# Nanobody edits against a DUF4219 domain-containing protein

The target is a DUF4219 domain-containing protein from Pleosporales: MATGSAVTRVTVILNTPDDWFNWIFLCRDFAKDHKIWQYVNPDTPKESLPDLEAANPKPQLTDYKARASKLSDLSTEDRDSYRWEVEQWRLDEITLQKQERALVQLNTEITRSIATRHLYLIQDLPTVYDRLVALKKQFCPSTADRSRDLIVRGCAKYAGAW

The starting binder is a nanobody, numbered sequentially along its chain: QVQLQESGGGLVQAGGSLRLSCAASGNTSGIYKMGWYRQAPGKERELVASIGYYGRTNYADSVKGRFTISRDNAKNTVYLQMNSLKPEDTAVYYCAAEALTTEGGVFDPSEGYIYWGQGTQVTVSS

The predicted pose of the binder on its target:
Amino acid sequence: MATGSAVTRVTVILNTPDDWFNWIFLCRDFAKDHKIWQYVNPDTPKESLPDLEAANPKPQLTDYKARASKLSDLSTEDRDSYRWEVEQWRLDEITLQKQERALVQLNTEITRSIATRHLYLIQDLPTVYDRLVALKKQFCPSTADRSRDLIVRGCAKYAGAW
Amino acid sequence: QVQLQESGGGLVQAGGSLRLSCAASGNTSGIYKMGWYRQAPGKERELVASIGYYGRTNYADSVKGRFTISRDNAKNTVYLQMNSLKPEDTAVYYCAAEALTTEGGVFDPSEGYIYWGQGTQVTVSS
Repeated sequence: MATGSAVTRVTVILNTPDDWFNWIFLCRDFAKDHKIWQYVNPDTPKESLPDLEAANPKPQLTDYKARASKLSDLSTEDRDSYRWEVEQWRLDEITLQKQERALVQLNTEITRSIATRHLYLIQDLPTVYDRLVALKKQFCPSTADRSRDLIVRGCAKYAGAW
Repeated sequence: QVQLQESGGGLVQAGGSLRLSCAASGNTSGIYKMGWYRQAPGKERELVASIGYYGRTNYADSVKGRFTISRDNAKNTVYLQMNSLKPEDTAVYYCAAEALTTEGGVFDPSEGYIYWGQGTQVTVSS
């Protein structure tokens, strides 16, 4: 039995700079809906991106007592706190795993939603962030070419001379 | 369809090291996590280590600090460096890949499949 149409089909193909604003809007909309925009925003300097590799660290017994190796090393009060922290961690882990899957989904949708002749721009870039930075550089219209669109749209950082 | 090819198992003395490799082939574009499970005779298969596409790792408590998982996304290959091996680490080690569903050519992040390799024997002698 065939299962599920995609929830997040991108309906715009990025082919020319004229496509940029509609195309990036759909990427951003998907990313915000799945709470992943903070990891992929091409306007964020790379050194300022949240560290996904270190996200949601598991609570450790040593957070409560140095050299603790088993639950019985903690006071009853600290055992209760540790158990509560582990349960909160499990809930957050579910959310984070959904975000990681959404990042992979968006990465594949980017590949499917650009014209084939442009694939060389992203084929060696593993992350959504790196892909969006490269594509923005290639396709975001210059301020001279898109003054009306710049006033209304997201390339506003170039608007000062207009 | 994802196929997984493991290598690197074998016999080693306690305190020794091994490096397992697992290469994924086929339709790999939706793989969001790869990892290693192990199954000793008479035991349930258990997670050893996993790594997400963006580098986030998870380890079983029994191997943390001794084993290191890494991934080469360009080669779709995951590695498990196993140091300070103990007889208790003796098991068949299975590569696993978790991938988004691709029904209709579009991925669904709420659904996933797990693909298994055939396994590689690791034996640690005392």

All structures and binding outcomes here are computed predictions, with no experiment behind them.

## Y32→F and R56→W

With Y32→F and R56→W in the binder, is predicted binding tightened or loosened?

Greatly loosened, by the look of it, and no reliable pose emerges. In the starting design, which remains the incumbent, Y32 of CDR1 lies against target R101 and V104, while R56 of CDR2 forms salt bridges with target E93 and E100. Tryptophan cannot replace that charge pairing, a plausible cause, though the edits are not separated.

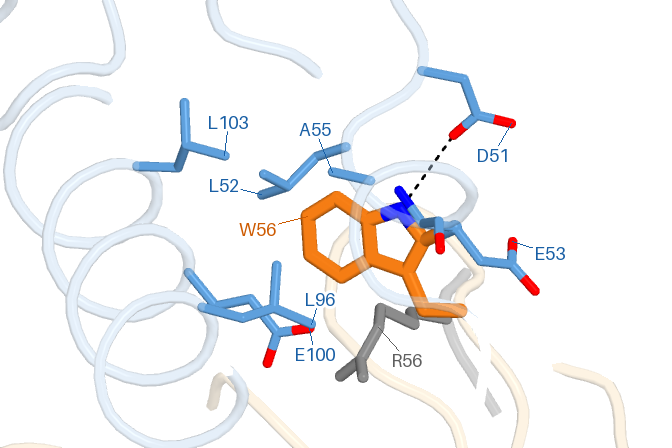
R56→W near target E53, L96 and E100, with the old side chain gray, the new one orange and target residues blue. Each close-up shows one of several predicted models, with close polar atoms joined by dashes; the text counts only contacts that most of the models share.

## L100→F

Does L100→F improve the modelled fit with the target?

No, predicted binding worsens sharply. Either side chain at this CDR3 position meets R101, V104 and Q105 on a target helix, but the variant loses the salt bridge from binder R56 to target E100. The larger ring may shift the binder enough to disturb that pairing.

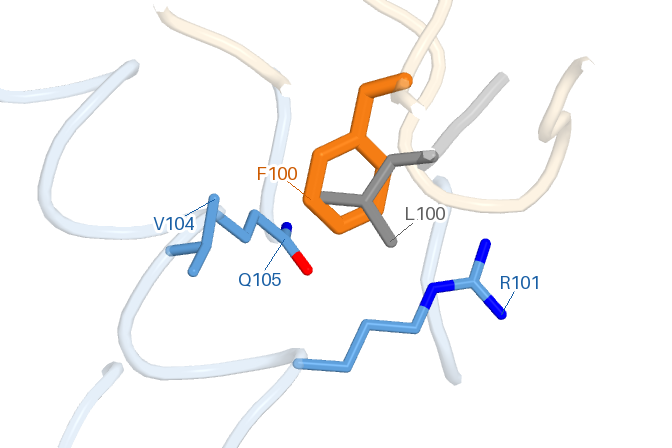
L100→F beside target R101, V104 and Q105.

## G52→T and V106→Y

Is the variant with G52→T and V106→Y expected to outperform the incumbent?

It is, and it becomes the new incumbent. In CDR2, G52 has no lasting contact, whereas threonine rests against target E100 and hydrogen-bonds to it. In CDR3, V106 only grazes target R9, Q105, E109 and R112, whereas tyrosine settles against R9. Either edit, or both, could account for the gain.

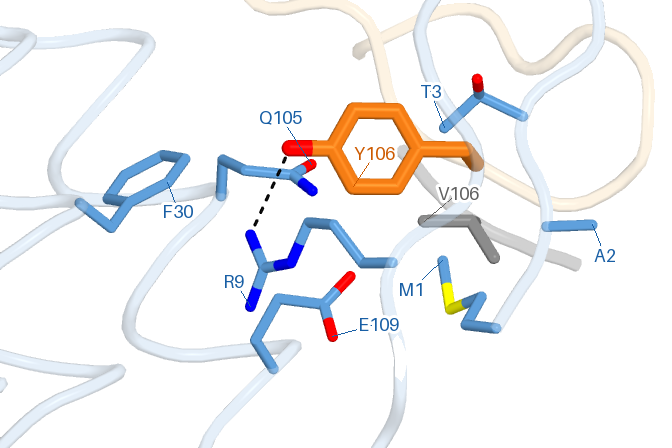
V106→Y near target R9, Q105 and E109.

## E103→V and G104→I

What happens to predicted affinity when E103→V and G104→I are introduced?

It falls steeply, and the complex cannot be modelled with confidence. In the incumbent's CDR3, E103 just brushes target T3 and G104 makes no steady contact, so lost contacts explain little. Two branched, hydrophobic side chains may distort the loop.

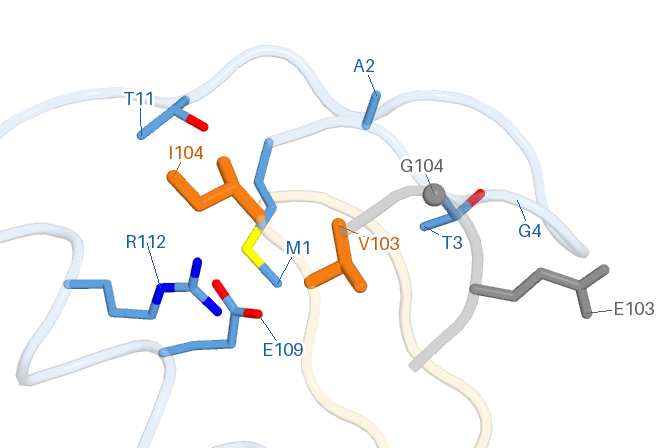
E103→V and G104→I, laid onto the earlier design's pose, near target T3, E109 and R112.

## R56→I and S110→R

Are R56→I and S110→R together predicted to be favourable or unfavourable for binding?

Strongly unfavourable, with no dependable pose. Isoleucine gives up the salt bridges from binder R56 to target E93 and E100. In CDR3, S110 sits at the edge of target R101, so arginine there could bring like charges together. Either edit could be responsible.

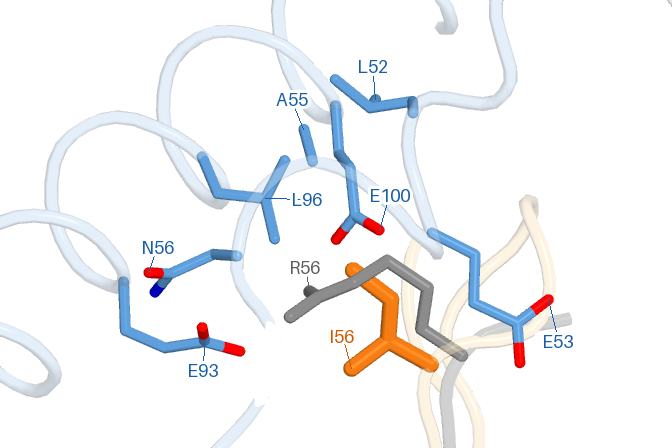
R56→I near target E93, L96 and E100.

## R56→L and Y106→H

In what direction, if any, would R56→L and Y106→H move predicted binding?

Far downward, leaving the pose uncertain. Leucine might suit target L52 and L96, which binder R56 touches, but it offers no charge to the nearby glutamates. Histidine also replaces the tyrosine lying against target R9, so the blame cannot be assigned.

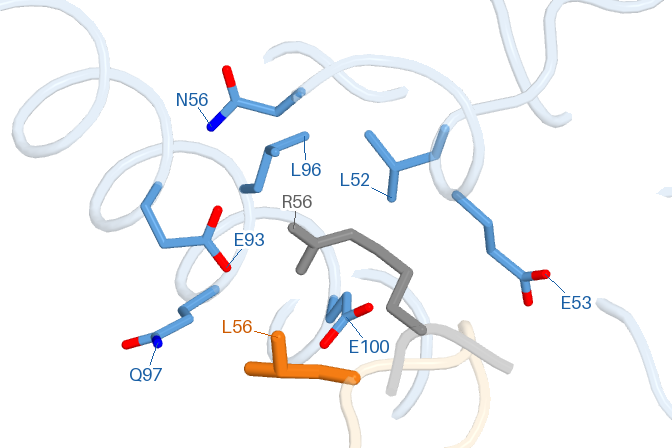
R56→L near target L52, E93, L96 and E100.

## G55→L

With G55→L, is modelled binding tightened or loosened?

Seemingly neither, so the incumbent stays. Leucine at this CDR2 position leans on target loop residue E53, which glycine only skims. There appears to be room, but a hydrophobic group probably gains little beside a glutamate.

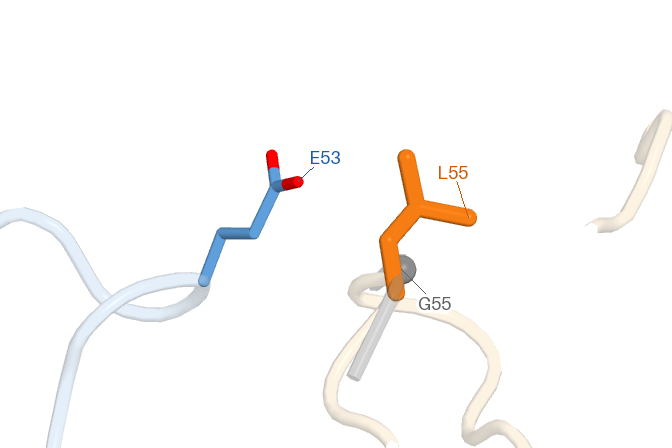
G55→L beside target E53.

## Y32→R

Does Y32→R improve predicted complementarity with the target?

No, binding is predicted to be much worse, and no trustworthy pose is found. Binder Y32 rests on target R101 and V104. Arginine would put a positive charge beside R101, making repulsion a likely explanation.

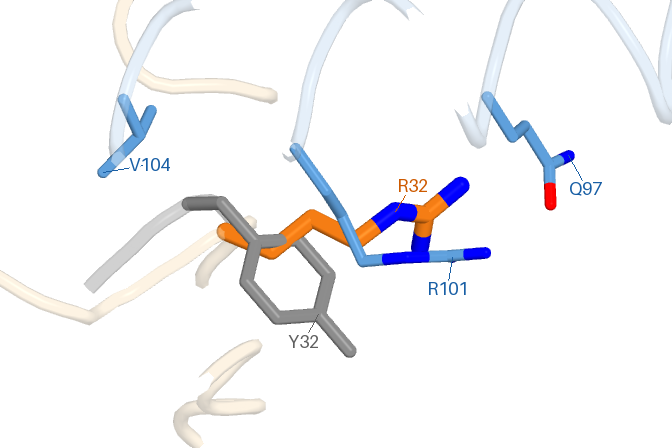
Y32→R, laid onto the earlier design's pose, near target Q97, R101 and V104.

## Y106→I

Is it correct to say that the Y106→I variant outperforms the incumbent in predicted binding?

Incorrect; it underperforms. The binder's tyrosine lies against target R9, while isoleucine meets target V7 instead. In this pose, an aromatic face may suit the arginine better than a branched side chain does.

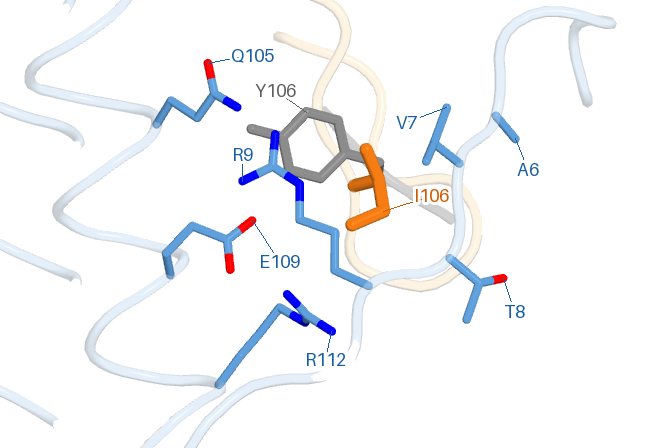
Y106→I near target V7 and R9.

## G104→P

What happens to computed affinity when G104→P enters the binder?

It rises, and this variant takes over as incumbent. Proline only brushes target R112, where glycine had no steady contact, but much changes around it. Binder F107 gains target F30 and H34, and binder Y32 gains a hydrogen bond to target R101. Meanwhile, binder Y106 leaves target R9, and F107 loses its contact with target T108 and its backbone hydrogen bond to target Q105. Proline restricts the backbone and may favour a CDR3 shape that seats F107 better.

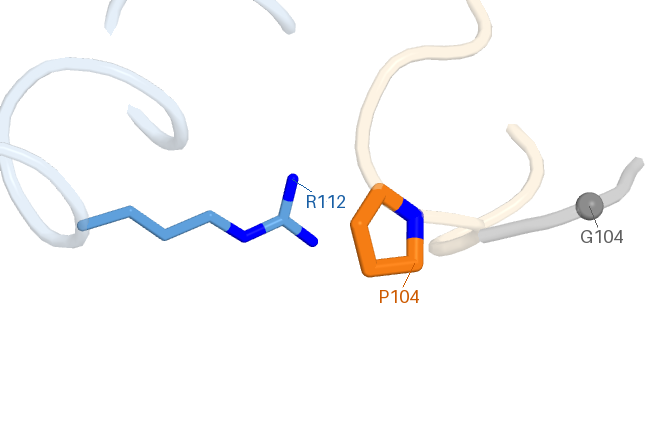
G104→P near target R112, with the old binder laid onto the new pose.

## Y32→N

State whether Y32→N is expected to be favourable or unfavourable for binding.

Neither; it looks neutral, and the incumbent keeps Y32. Asparagine retains the contact with target V104 but gives up tyrosine's contact and hydrogen bond with target R101. Binder E98 now forms a salt bridge with R101, and the backbone of binder S29 hydrogen-bonds to target T108. These gains may offset the loss.

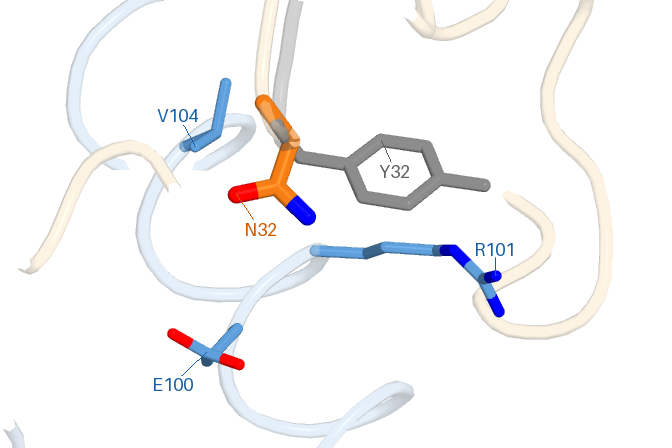
Y32→N near target E100, R101 and V104.

## S29→A

In what direction, if any, would S29→A move modelled binding?

No direction; it stays about level, and serine is kept. Both residues at this CDR1 position only graze target V104 and T108, suggesting that the hydroxyl contributes little.

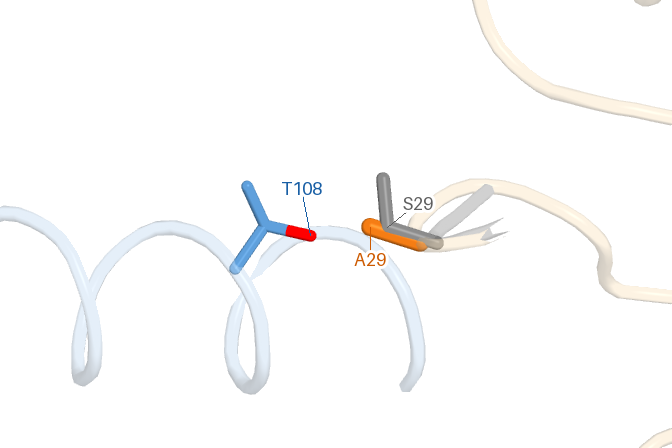
S29→A near target T108.

## L100→A

With L100→A, is predicted binding tightened or loosened?

Loosened, by the look of it. Alanine still meets target R101 and V104 but no longer reaches Q105, and a new contact between binder Y32 and target E100 does not make up the difference. Since phenylalanine also fares poorly, leucine seems well sized for this spot.

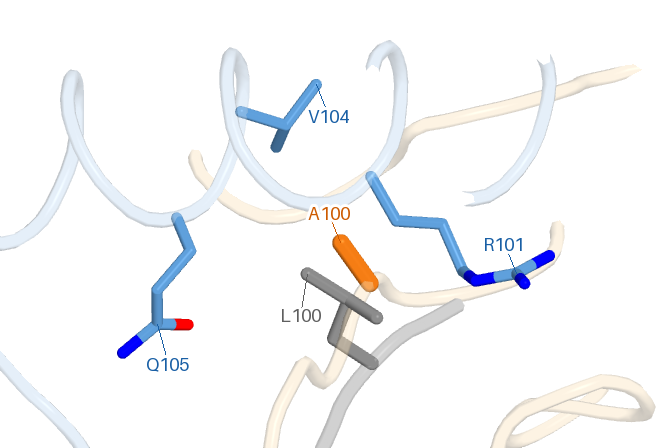
L100→A beside target R101, V104 and Q105.

## R56→V and F107→D

Do R56→V and F107→D improve the computed fit at the interface?

No, predicted binding worsens drastically, with no credible pose. Valine removes binder R56's salt bridges and its hydrogen bond to the backbone of target A55. Aspartate puts a small, charged group where binder F107 nestles among target F30, H34, R101, A102 and Q105. Either loss might be enough.

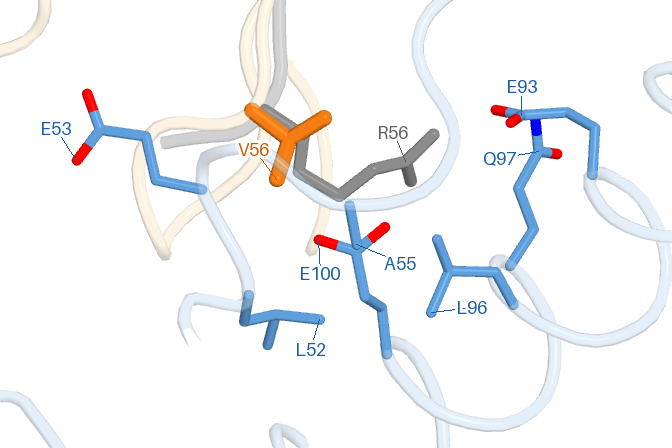
R56→V, laid onto the earlier design's pose, near target A55, E93 and E100.

## Y32→N and G112→S

Is the variant with Y32→N and G112→S predicted to outperform the incumbent?

It is, and both edits are carried forward. Binder N32 again keeps target V104 and releases target R101, which pairs with binder E98. In CDR3, S112 lightly touches R101, where glycine had no lasting contact. Because Y32→N alone looks neutral, the serine appears to tip the balance, at least alongside N32. Its faint contact does not explain why.

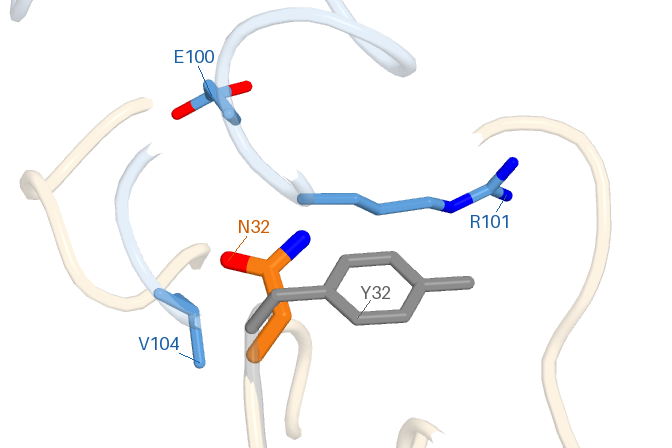
Y32→N near target E100, R101 and V104.

## F107→I and S112→Y

What happens to predicted affinity when F107→I and S112→Y are introduced?

It falls. Isoleucine touches target Q105 and E109, leaving behind phenylalanine's contacts with target F30, H34, R101 and A102. Tyrosine presses against R101, which serine only brushes. Binder E98 and P109 also gain close contact with R101, but hydrogen bonds are lost from P109's backbone to R101 and from binder Y54 to the backbone of target V128. The missing ring at 107 is a plausible cause, though it is not isolated.

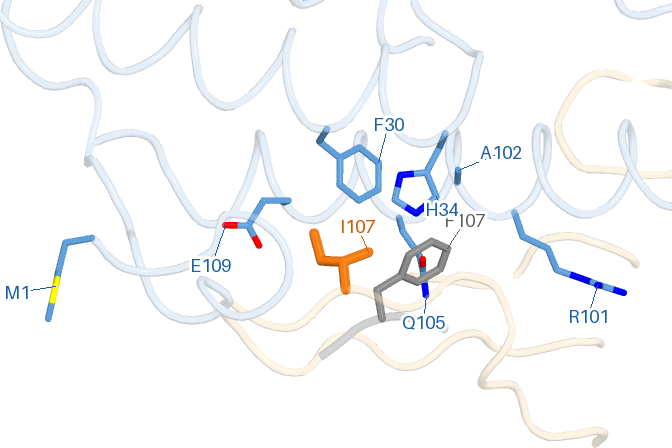
F107→I near target F30, H34, Q105 and E109.

## S29→N and G105→V

Are S29→N and G105→V together expected to be favourable or unfavourable for binding?

Very unfavourable. Binder S29 has a backbone hydrogen bond to target T108, which N29 merely grazes. In CDR3, valine skims target R9, where glycine had no steady contact, and binder F107 loses target F30, H34 and R101. The loop may need glycine's flexibility to place that ring, although S29→N could contribute.

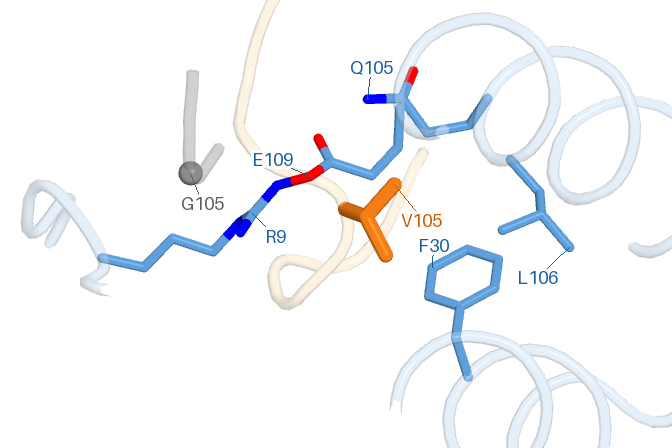
G105→V near target R9, F30 and Q105, with the old binder laid onto the new pose.

## R56→Q and G105→Y

In what direction, if any, would R56→Q and G105→Y move computed binding?

Steeply downward, and the pose becomes unreliable. Glutamine is polar but lacks the charge that binder R56 offers target E93 and E100. Tyrosine adds bulk at a glycine with no steady target contact and may reshape CDR3. Their effects cannot be separated.

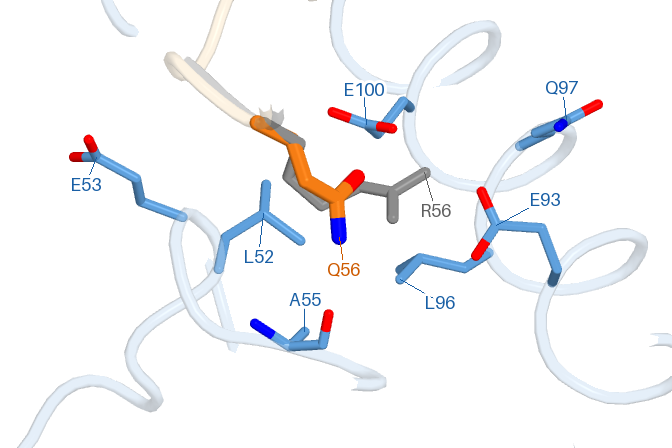
R56→Q, laid onto the earlier design's pose, near target E93, L96 and E100.

## The resulting design

The best design overall carries Y32→N, G52→T, G104→P, V106→Y and G112→S. It has a confidently modelled interface and is predicted to bind far better than the starting nanobody.

Its sequence is: QVQLQESGGGLVQAGGSLRLSCAASGNTSGINKMGWYRQAPGKERELVASITYYGRTNYADSVKGRFTISRDNAKNTVYLQMNSLKPEDTAVYYCAAEALTTEPGYFDPSESYIYWGQGTQVTVSS

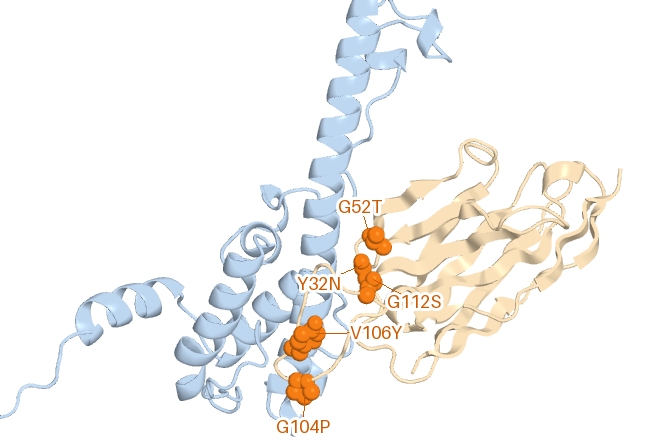
The whole final complex, with the target pale blue, the binder pale orange and side chains that differ from the start as orange spheres.

## What this target wants from a binder

The predictions favour a binder that matches the charges along the target helix spanning E93 to R112. Binder R56 pairs with target E93 and E100, binder T52 hydrogen-bonds to E100, and binder E98 pairs with target R101. Every variant replacing R56 fares far worse, though each carries a second edit.

The models also favour well-fitted nonpolar surfaces: leucine at binder position 100 against target R101, V104 and Q105, and phenylalanine at 107 reaching target F30 and H34. Binder Y53 lies against target V104 and P126, and Y54 against target L52, L103 and T127. They hydrogen-bond to the backbone of P126 and V128 respectively, but neither tyrosine is varied.

CDR3 shape seems to matter too, with proline favoured at binder position 104 and glycine best left at 105. Serine at 112 is favoured together with asparagine at 32, while positions 29 and 55 tolerate the single edits tried.

The predictions argue against arginine at binder position 32, a larger or smaller residue at 100, and isoleucine at 106, at least before proline is added. Less directly, they discourage losing the charge at 56 or the ring at 107, and adding hydrophobic bulk across 103 to 105.